# A nanobody at the strand edge of RraB

The target was the ribonuclease E inhibitor RraB from Alteromonadaceae, or possibly one domain of it: MVAAKLERIANSGIDISGAHEVEFEFLVNTQKLAKDLVRHFYHPDNSMRTAIKKNRSHSGYIVKLRIDSYLTIKAISENLVWLNKKAKSNFAELESWRVVLRT

The starting binder was a nanobody of 120 residues: QVQLVESGGGLVQAGGSLRLSCAASGSTSDIKRWGWYRQAPGKQREVVATSSRRGSFKYADSVKGRFTISRDNDKNTVDLQMNNLKPEDTADYYCRAILEASDDLEVYYWGQGTQVTVSS

Backbone model:
Amino acid sequence: MVAAKLERIANSGIDISGAHEVEFEFLVNTQKLAKDLVRHFYHPDNSMRTAIKKNRSHSGYIVKLRIDSYLTIKAISENLVWLNKKAKSNFAELESWRVVLRT
Amino acid sequence: QVQLVESGGGLVQAGGSLRLSCAASGSTSDIKRWGWYRQAPGKQREVVATSSRRGSFKYADSVKGRFTISRDNDKNTVDLQMNNLKPEDTADYYCRAILEASDDLEVYYWGQGTQVTVSS
Repeated sequence: MVAAKLERIANSGIDISGAHEVEFEFLVNTQKLAKDLVRHFYHPDNSMRTAIKKNRSHSGYIVKLRIDSYLTIKAISENLVWLNKKAKSNFAELESWRVVLRT
Repeated sequence: QVQLVESGGGLVQAGGSLRLSCAASGSTSDIKRWGWYRQAPGKQREVVATSSRRGSFKYADSVKGRFTISRDNDKNTVDLQMNNLKPEDTADYYCRAILEASDDLEVYYWGQGTQVTVSS
């Protein structure tokens, strides 16, 4: 759950105040579907940063999306709701999310 | 927490060689990727070479054939062998490590840098 994951991240000893880079990972069956999904994330201000990688463990592709977000239950949950809708509409599965800390 | 310490920088004449080394200490398990970066005065930091834990290597076009990255997972070090140095290689050189600190957290660590000056 969002609260439990945020608690584990906070307990790692890092400062989670302010905005941080959060990476969302999607499973997609084909390269075309992966490219279609990435097209929905494009924004000219570079607020949504994407990558497509072949899935080493299974057939298909992984789409990675990085955005800046506050590490609060409200902010993460709102992003998850929106991103789950985008994934569903594009034949993708939102698999996970994690924090990327740049020191 | 991880500390990265670079060494091996200095003054060298054009055409010469230097070997940079970066040693990691602390909680160094699960380093996903190492990198060497450089920053000349007044310029943005740029990638020089990277090495993944699976052994793939990438180099900036400007250093291909002259620089070689190597890593030693047992000693938690990464080296950059720099041959046929040119004045445009003059910069502060930084080591970077990317760790998967947990399934939920990826962390980038940087060293403090070592200066390379290539005189003509």

The site combined a target strand, from Arg98 to Leu101, with neighboring strands, loops and a helix bearing Lys5, Arg8 and Ile9. The nanobody's CDR3 loop lay along that strand, paired backbone to backbone. Numbering runs sequentially along each chain, without an antibody scheme.

All structures and binding effects here were computed, and none was measured. Each variant was made from the best design so far, the working design, and compared with it.

## CDR3 along the strand

Ile98→Leu weakened predicted binding. The binder's Ile98 had no steady target contact, yet with leucine the complex could not be modelled with confidence. The contacts did not explain why.

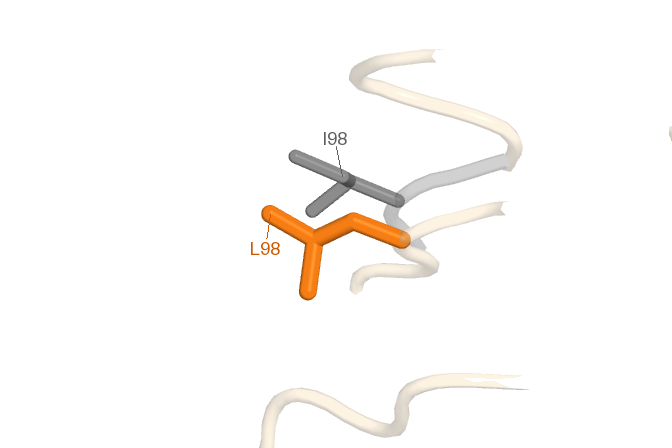
Ile98→Leu, with no target residue near enough to draw; close-ups show old side chains in gray, new ones in orange and target residues in blue. Here and below, any dashes link polar atoms that lie close in one sampled model; the discussion ignores those that don't recur across predictions.

Glu106→Phe ranked worse. The glutamate had formed salt bridges with the target's Arg66 and Arg98, while its backbone bonded to Val99 and Leu101. Phenylalanine could not form those bridges, and no reliable pose emerged.

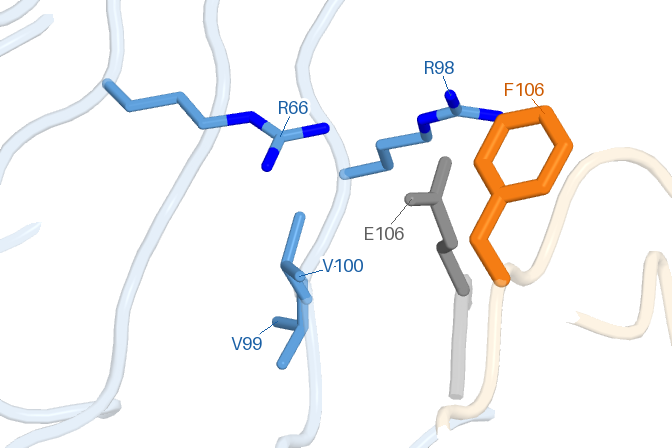
Glu106→Phe laid onto the earlier pose, with target Arg66, Arg98, Val99 and Val100.

Glu106→Trp was inferior by the score, and its placement was also uncertain. Like phenylalanine, it offered the two target arginines a rigid ring in place of a flexible acid, perhaps more bulk than fitted there.

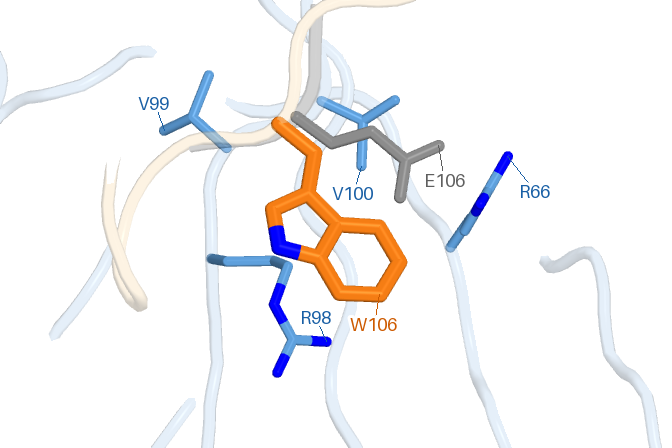
Glu106→Trp, with target Arg66, Arg98, Val99 and Val100.

With Glu106→Asp, predicted affinity was lower. The charge was preserved, but the side chain was one carbon shorter and no dependable pose was found. This suggested that reach mattered at this position.

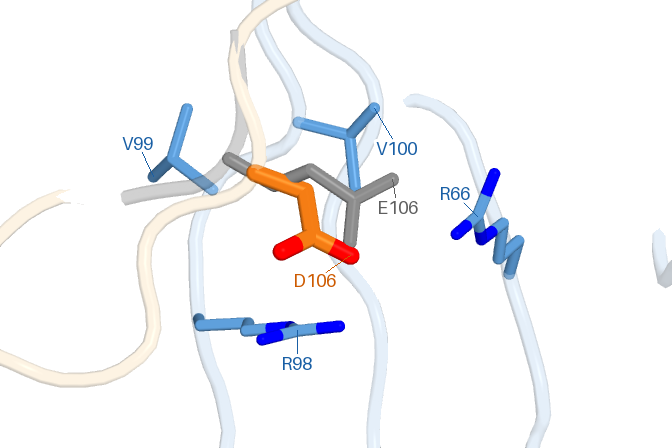
Glu106→Asp laid onto the earlier pose, with target Arg66, Arg98, Val99 and Val100.

Asp104→Gly ranked worse. The aspartate had packed against the target's Lys5 and Ile9 and formed salt bridges with Lys5 and Arg8. Glycine left no side chain to meet that helix, which may be why the binder had no clear placement.

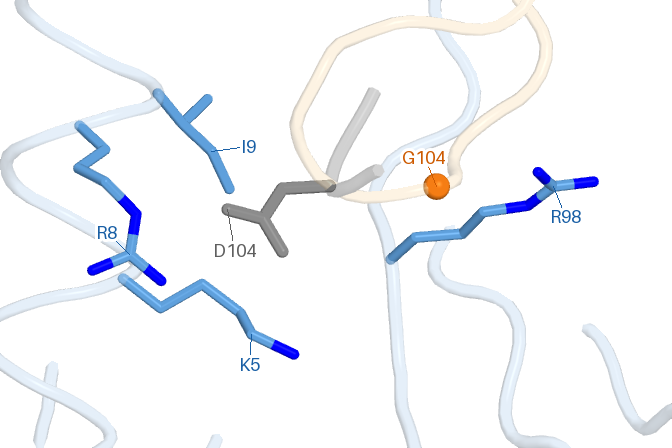
Asp104→Gly laid onto the earlier pose, with target Lys5, Arg8, Ile9 and Arg98.

## CDR1 and the helix side of CDR3

Arg33→Glu, in CDR1, strengthened predicted binding and entered the working design. Neither residue made a steady target contact. Since the site was rich in arginine and lysine, a more favorable charge at a distance was a plausible reason.

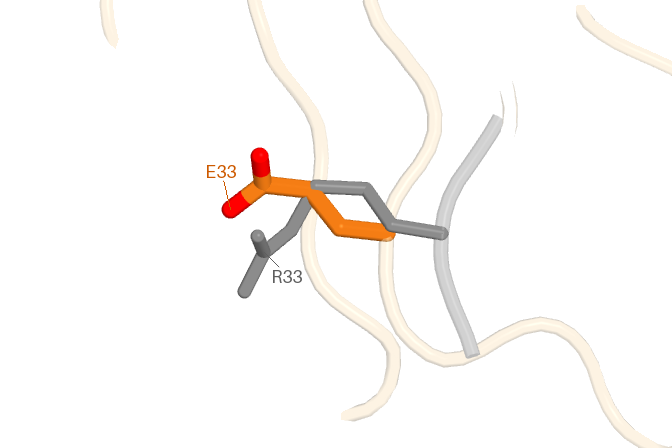
Arg33→Glu, with no target residue near enough to draw.

Asp104→Ile lowered predicted affinity. Isoleucine packed against the target's Lys5, Arg8 and Ile9 and kept the backbone bond to Val99, but both salt bridges disappeared. The binder's Asp103 took up a bridge to target Arg8, while its Arg54 lost contact with target Arg56. Packing apparently could not replace the aspartate's charge.

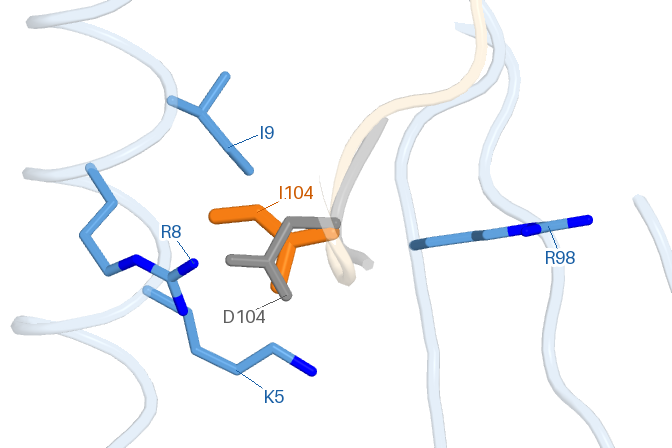
Asp104→Ile, with target Lys5, Arg8, Ile9 and Arg98.

## The flanks of CDR3

Tyr109→His was inferior by the score. Tyrosine had only grazed the target's Thr103, whereas histidine made a hydrogen bond to it. That added bond left the decline unexplained.

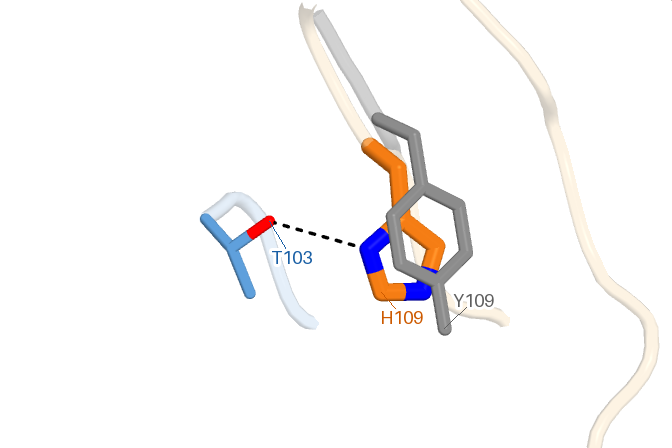
Tyr109→His, with target Thr103.

Asp103→Glu left predicted binding about the same, and the aspartate stayed. Both acids only brushed the target's Arg98, so the extra length seemed to matter little.

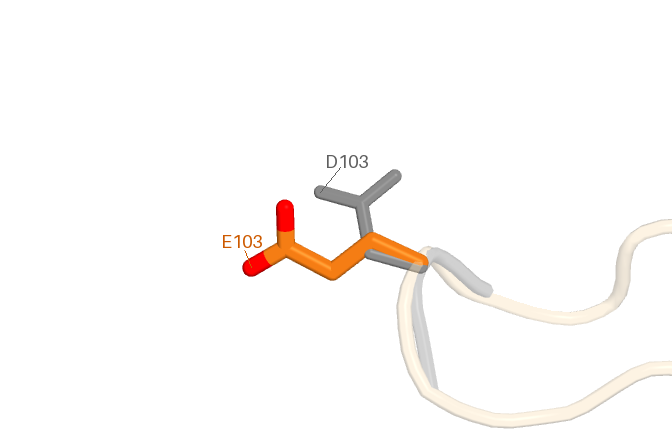
Asp103→Glu, with no target residue near enough to draw.

## CDR2 and the core of CDR3

Arg54→Asn + Asp104→Glu + Tyr109→His ranked far worse. The variant removed a like-charge contact with the target's Arg56, lengthened the acid facing Lys5 and Arg8, and repeated the histidine that had fared poorly alone. It had no trustworthy pose, and the loss could not be divided among the mutations.

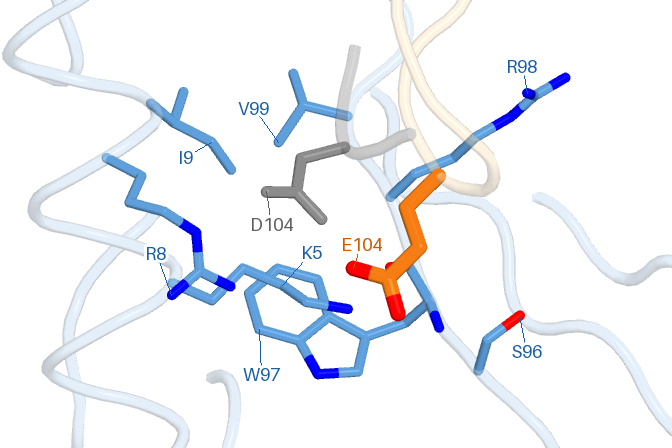
Asp104→Glu laid onto the earlier pose, with target residues including Lys5, Arg8, Ile9 and Val99.

For Leu105→Ile + Glu106→Phe + Tyr109→Phe, predicted binding was much weaker. In the working design, Leu105 had packed against the target's Ile14 and Val99, and Glu106 had held its two salt bridges despite lying near the target's acidic Glu23. Tyr109 had been marginal. The variant could not be placed reliably. Phe106 had already been unfavorable alone, so this said little about its companions.

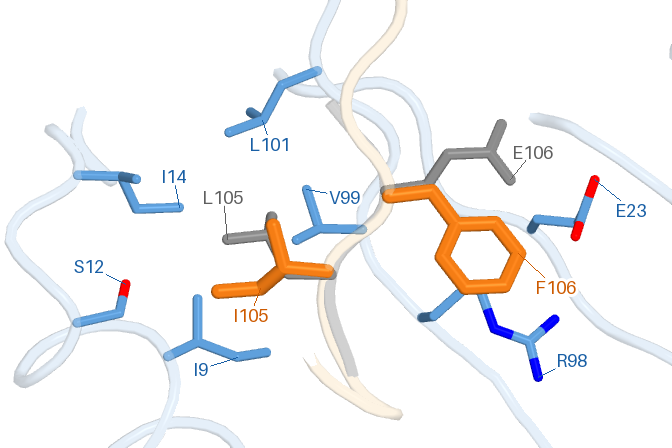
Leu105→Ile and Glu106→Phe, with target residues including Ile14, Glu23, Arg98 and Val99.

Ser52→Ile + Arg54→Gly + Glu106→Met was superior by the score and became the working design. Methionine gave up the salt bridges but packed against the target's Glu23, Arg98 and Val100, keeping both backbone bonds. Long and flexible like glutamate, it brought no negative charge near Glu23. In CDR2, Ile52 lightly touched target Ala51 and Lys64, and Gly54 removed the positive charge beside target Arg56.

The pose also shifted. The binder's Glu33 now formed a salt bridge with target Arg66, its Arg96 formed one with target Glu21, and its Lys58 bonded to the backbone of target Thr50. Binder Lys32 no longer sat near the like charges of target Lys64 and Arg98, although binder Val107 lost its packing against target Leu101. No single mutation could be given the credit.

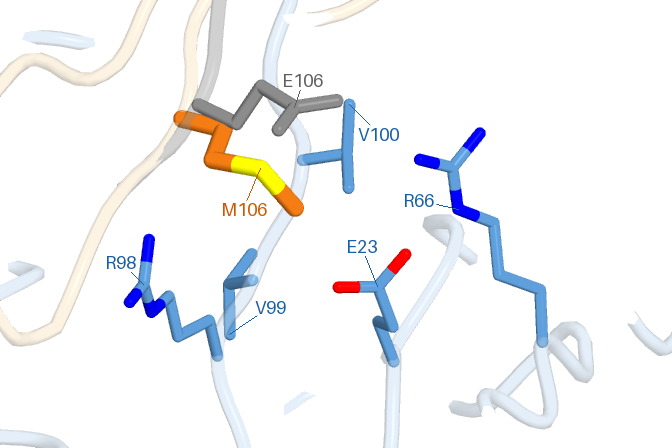
Glu106→Met, with target Glu23, Arg66, Arg98, Val99 and Val100.

Leu105→Ile, on its own, raised predicted affinity and was carried forward. In the shifted pose, leucine had packed only against the target's Leu101, whereas isoleucine met Ile9, Val99 and Leu101. Its branching near the backbone, which generally suits strands, probably fitted this hydrophobic patch better.

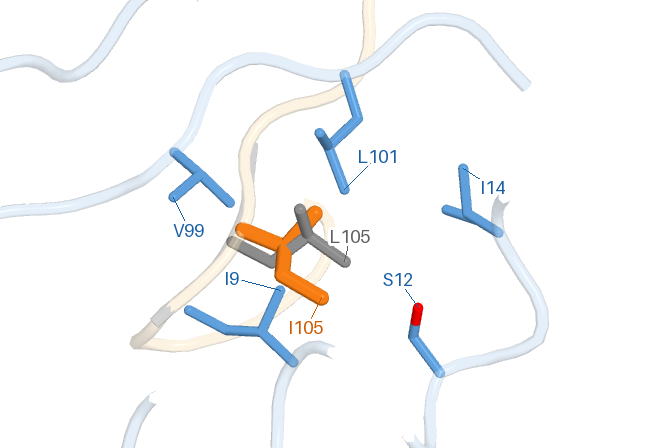
Leu105→Ile, with target Ile9, Ser12, Ile14, Val99 and Leu101.

## The end of the strand and the CDR2 face

Tyr59→Phe + Asp103→Thr + Tyr108→Gln ranked about the same and was not adopted. Binder positions 59 and 103 remained marginal, near target Met48 and Arg98 respectively. Gln108 kept the tyrosine's packing against target Val100 and Arg102 and its backbone bond to Leu101, and traded packing on Leu101 for a backbone hydrogen bond to Thr103. Binder Tyr109 gained packing on target Thr103, while binder Ile98 and Ile105 lost theirs on target Val100 and Val99. Gains and losses may have cancelled.

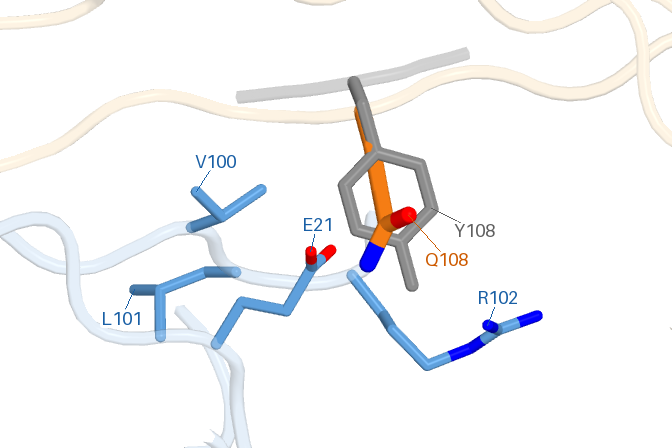
Tyr108→Gln, with target Glu21, Val100, Leu101 and Arg102.

Tyr108→Phe made predicted binding much weaker. The ring kept the same contacts with the target's Val100, Leu101 and Arg102, but the binder's Val47 and Lys58 lost their packing against target Met48. Given the glutamine result, a polar tip may have been useful here, though the local contacts did not account for so large a drop.

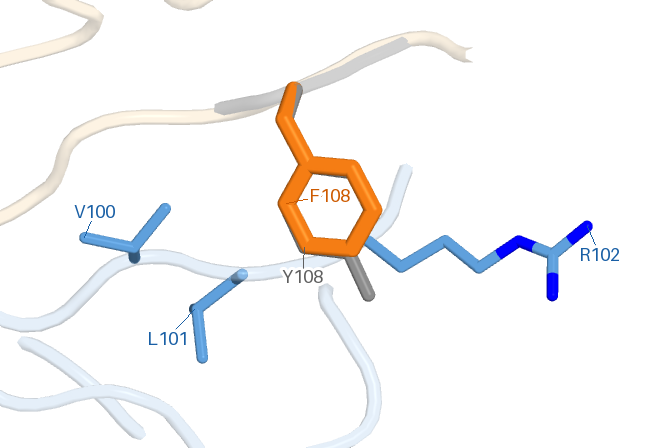
Tyr108→Phe, with target Val100, Leu101 and Arg102.

Ile52→Tyr was far inferior by the score. Tyrosine still grazed the target's Ala51 but no longer touched Lys64. Both contacts with target Met48 vanished, as did the packing of binder Ile98 against target Val100. The large ring may have unseated this face of the nanobody.

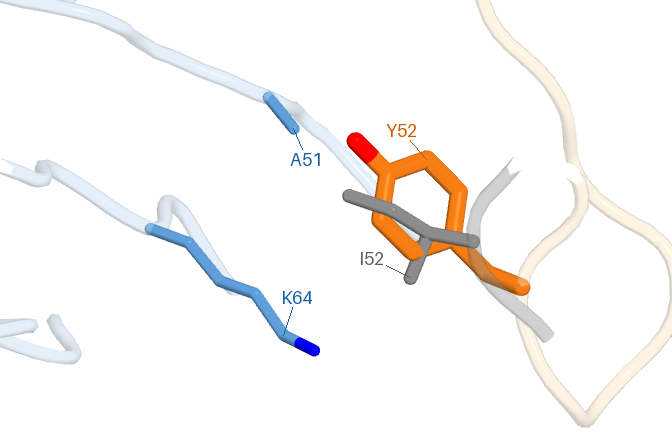
Ile52→Tyr, with target Ala51 and Lys64.

Ile98→Ala + Ile105→Pro + Tyr109→Gly gave much lower predicted affinity, with no credible pose. It replaced the isoleucine on target Val100 and the one on Ile9, Val99 and Leu101, and removed a peripheral ring. Proline also tends to disrupt strands, but its share of the loss was not isolated.

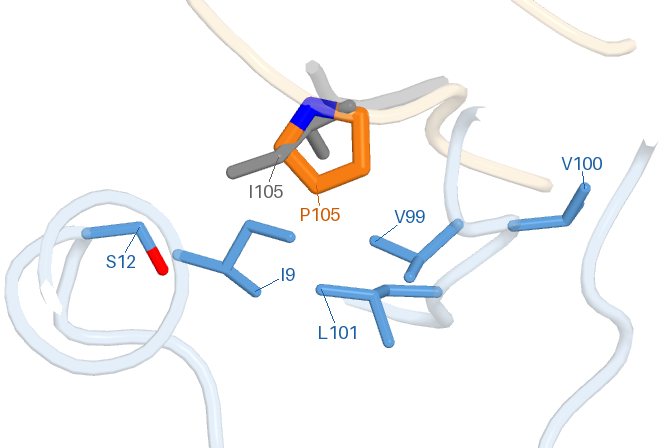
Ile105→Pro laid onto the earlier pose, with target Ile9, Ser12, Val99, Val100 and Leu101.

Glu33→Asp + Thr50→Asn + Tyr108→Phe ranked far worse. Asp33 kept the salt bridge to target Arg66, and the binder's position 50 exchanged a faint contact with target Met48 for one with Arg66. Phe108 kept its local contacts, but the packing on target Met48 was lost again, along with binder Lys58's bond to target Thr50. Phe108 had caused a large drop alone and might have been sufficient here.

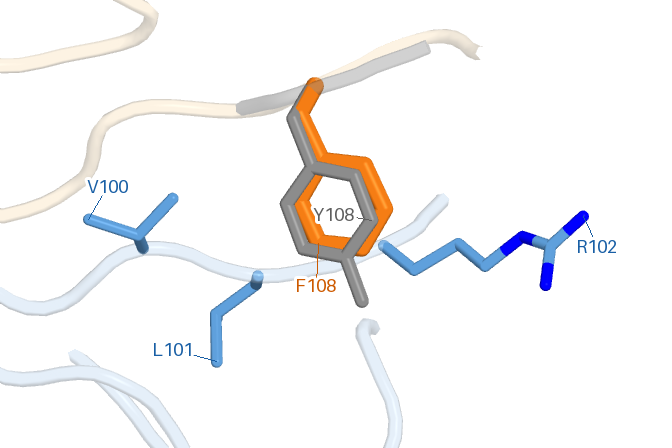
Tyr108→Phe, with target Val100, Leu101 and Arg102.

## What the target asks of a binder

The best design carried Arg33→Glu + Ser52→Ile + Arg54→Gly + Leu105→Ile + Glu106→Met. It ranked far better than the start, and its interface was predicted with confidence.

Its sequence was: QVQLVESGGGLVQAGGSLRLSCAASGSTSDIKEWGWYRQAPGKQREVVATSIRGGSFKYADSVKGRFTISRDNDKNTVDLQMNNLKPEDTADYYCRAILEASDDIMVYYWGQGTQVTVSS

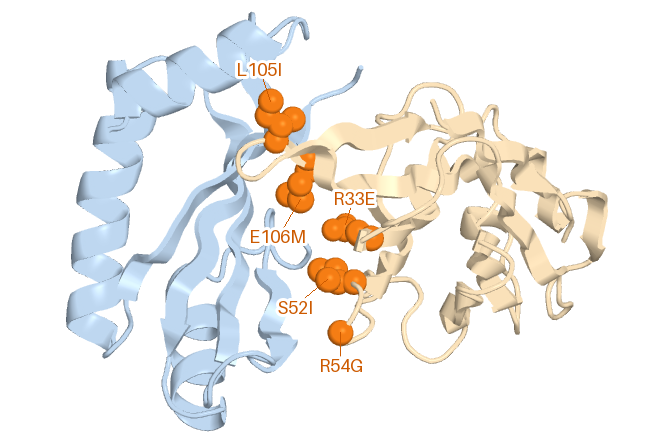
The whole final complex, with the target in pale blue, the binder in pale orange and side chains that differ from the start as orange spheres.

The predictions favored a CDR3 that paired with the target's Val99 and Leu101 through the backbones of binder positions 104, 106 and 108. They favored aspartate at 104 for target Lys5 and Arg8, and isoleucine at 105 for the hydrophobic patch around target Ile9. Position 106 suited a long, flexible side chain, either glutamate or, with the CDR2 changes, methionine. Tyrosine at 108 covered target Val100 through Arg102.

Around that core, the preferred model placed binder Glu33, Arg96 and Glu100 opposite target Arg66, Glu21 and Arg98, respectively. Binder Ile98 rested on target Val100, and binder Val47 and Lys58 on target Met48, contacts lost in several much poorer variants.

The predictions disfavored aromatic rings or a short acid at binder position 106, glycine or isoleucine at 104, tyrosine at 52 and histidine at 109. Even the conservative Ile98→Leu and Tyr108→Phe ranked worse, so chemical similarity alone was a poor guide at this site.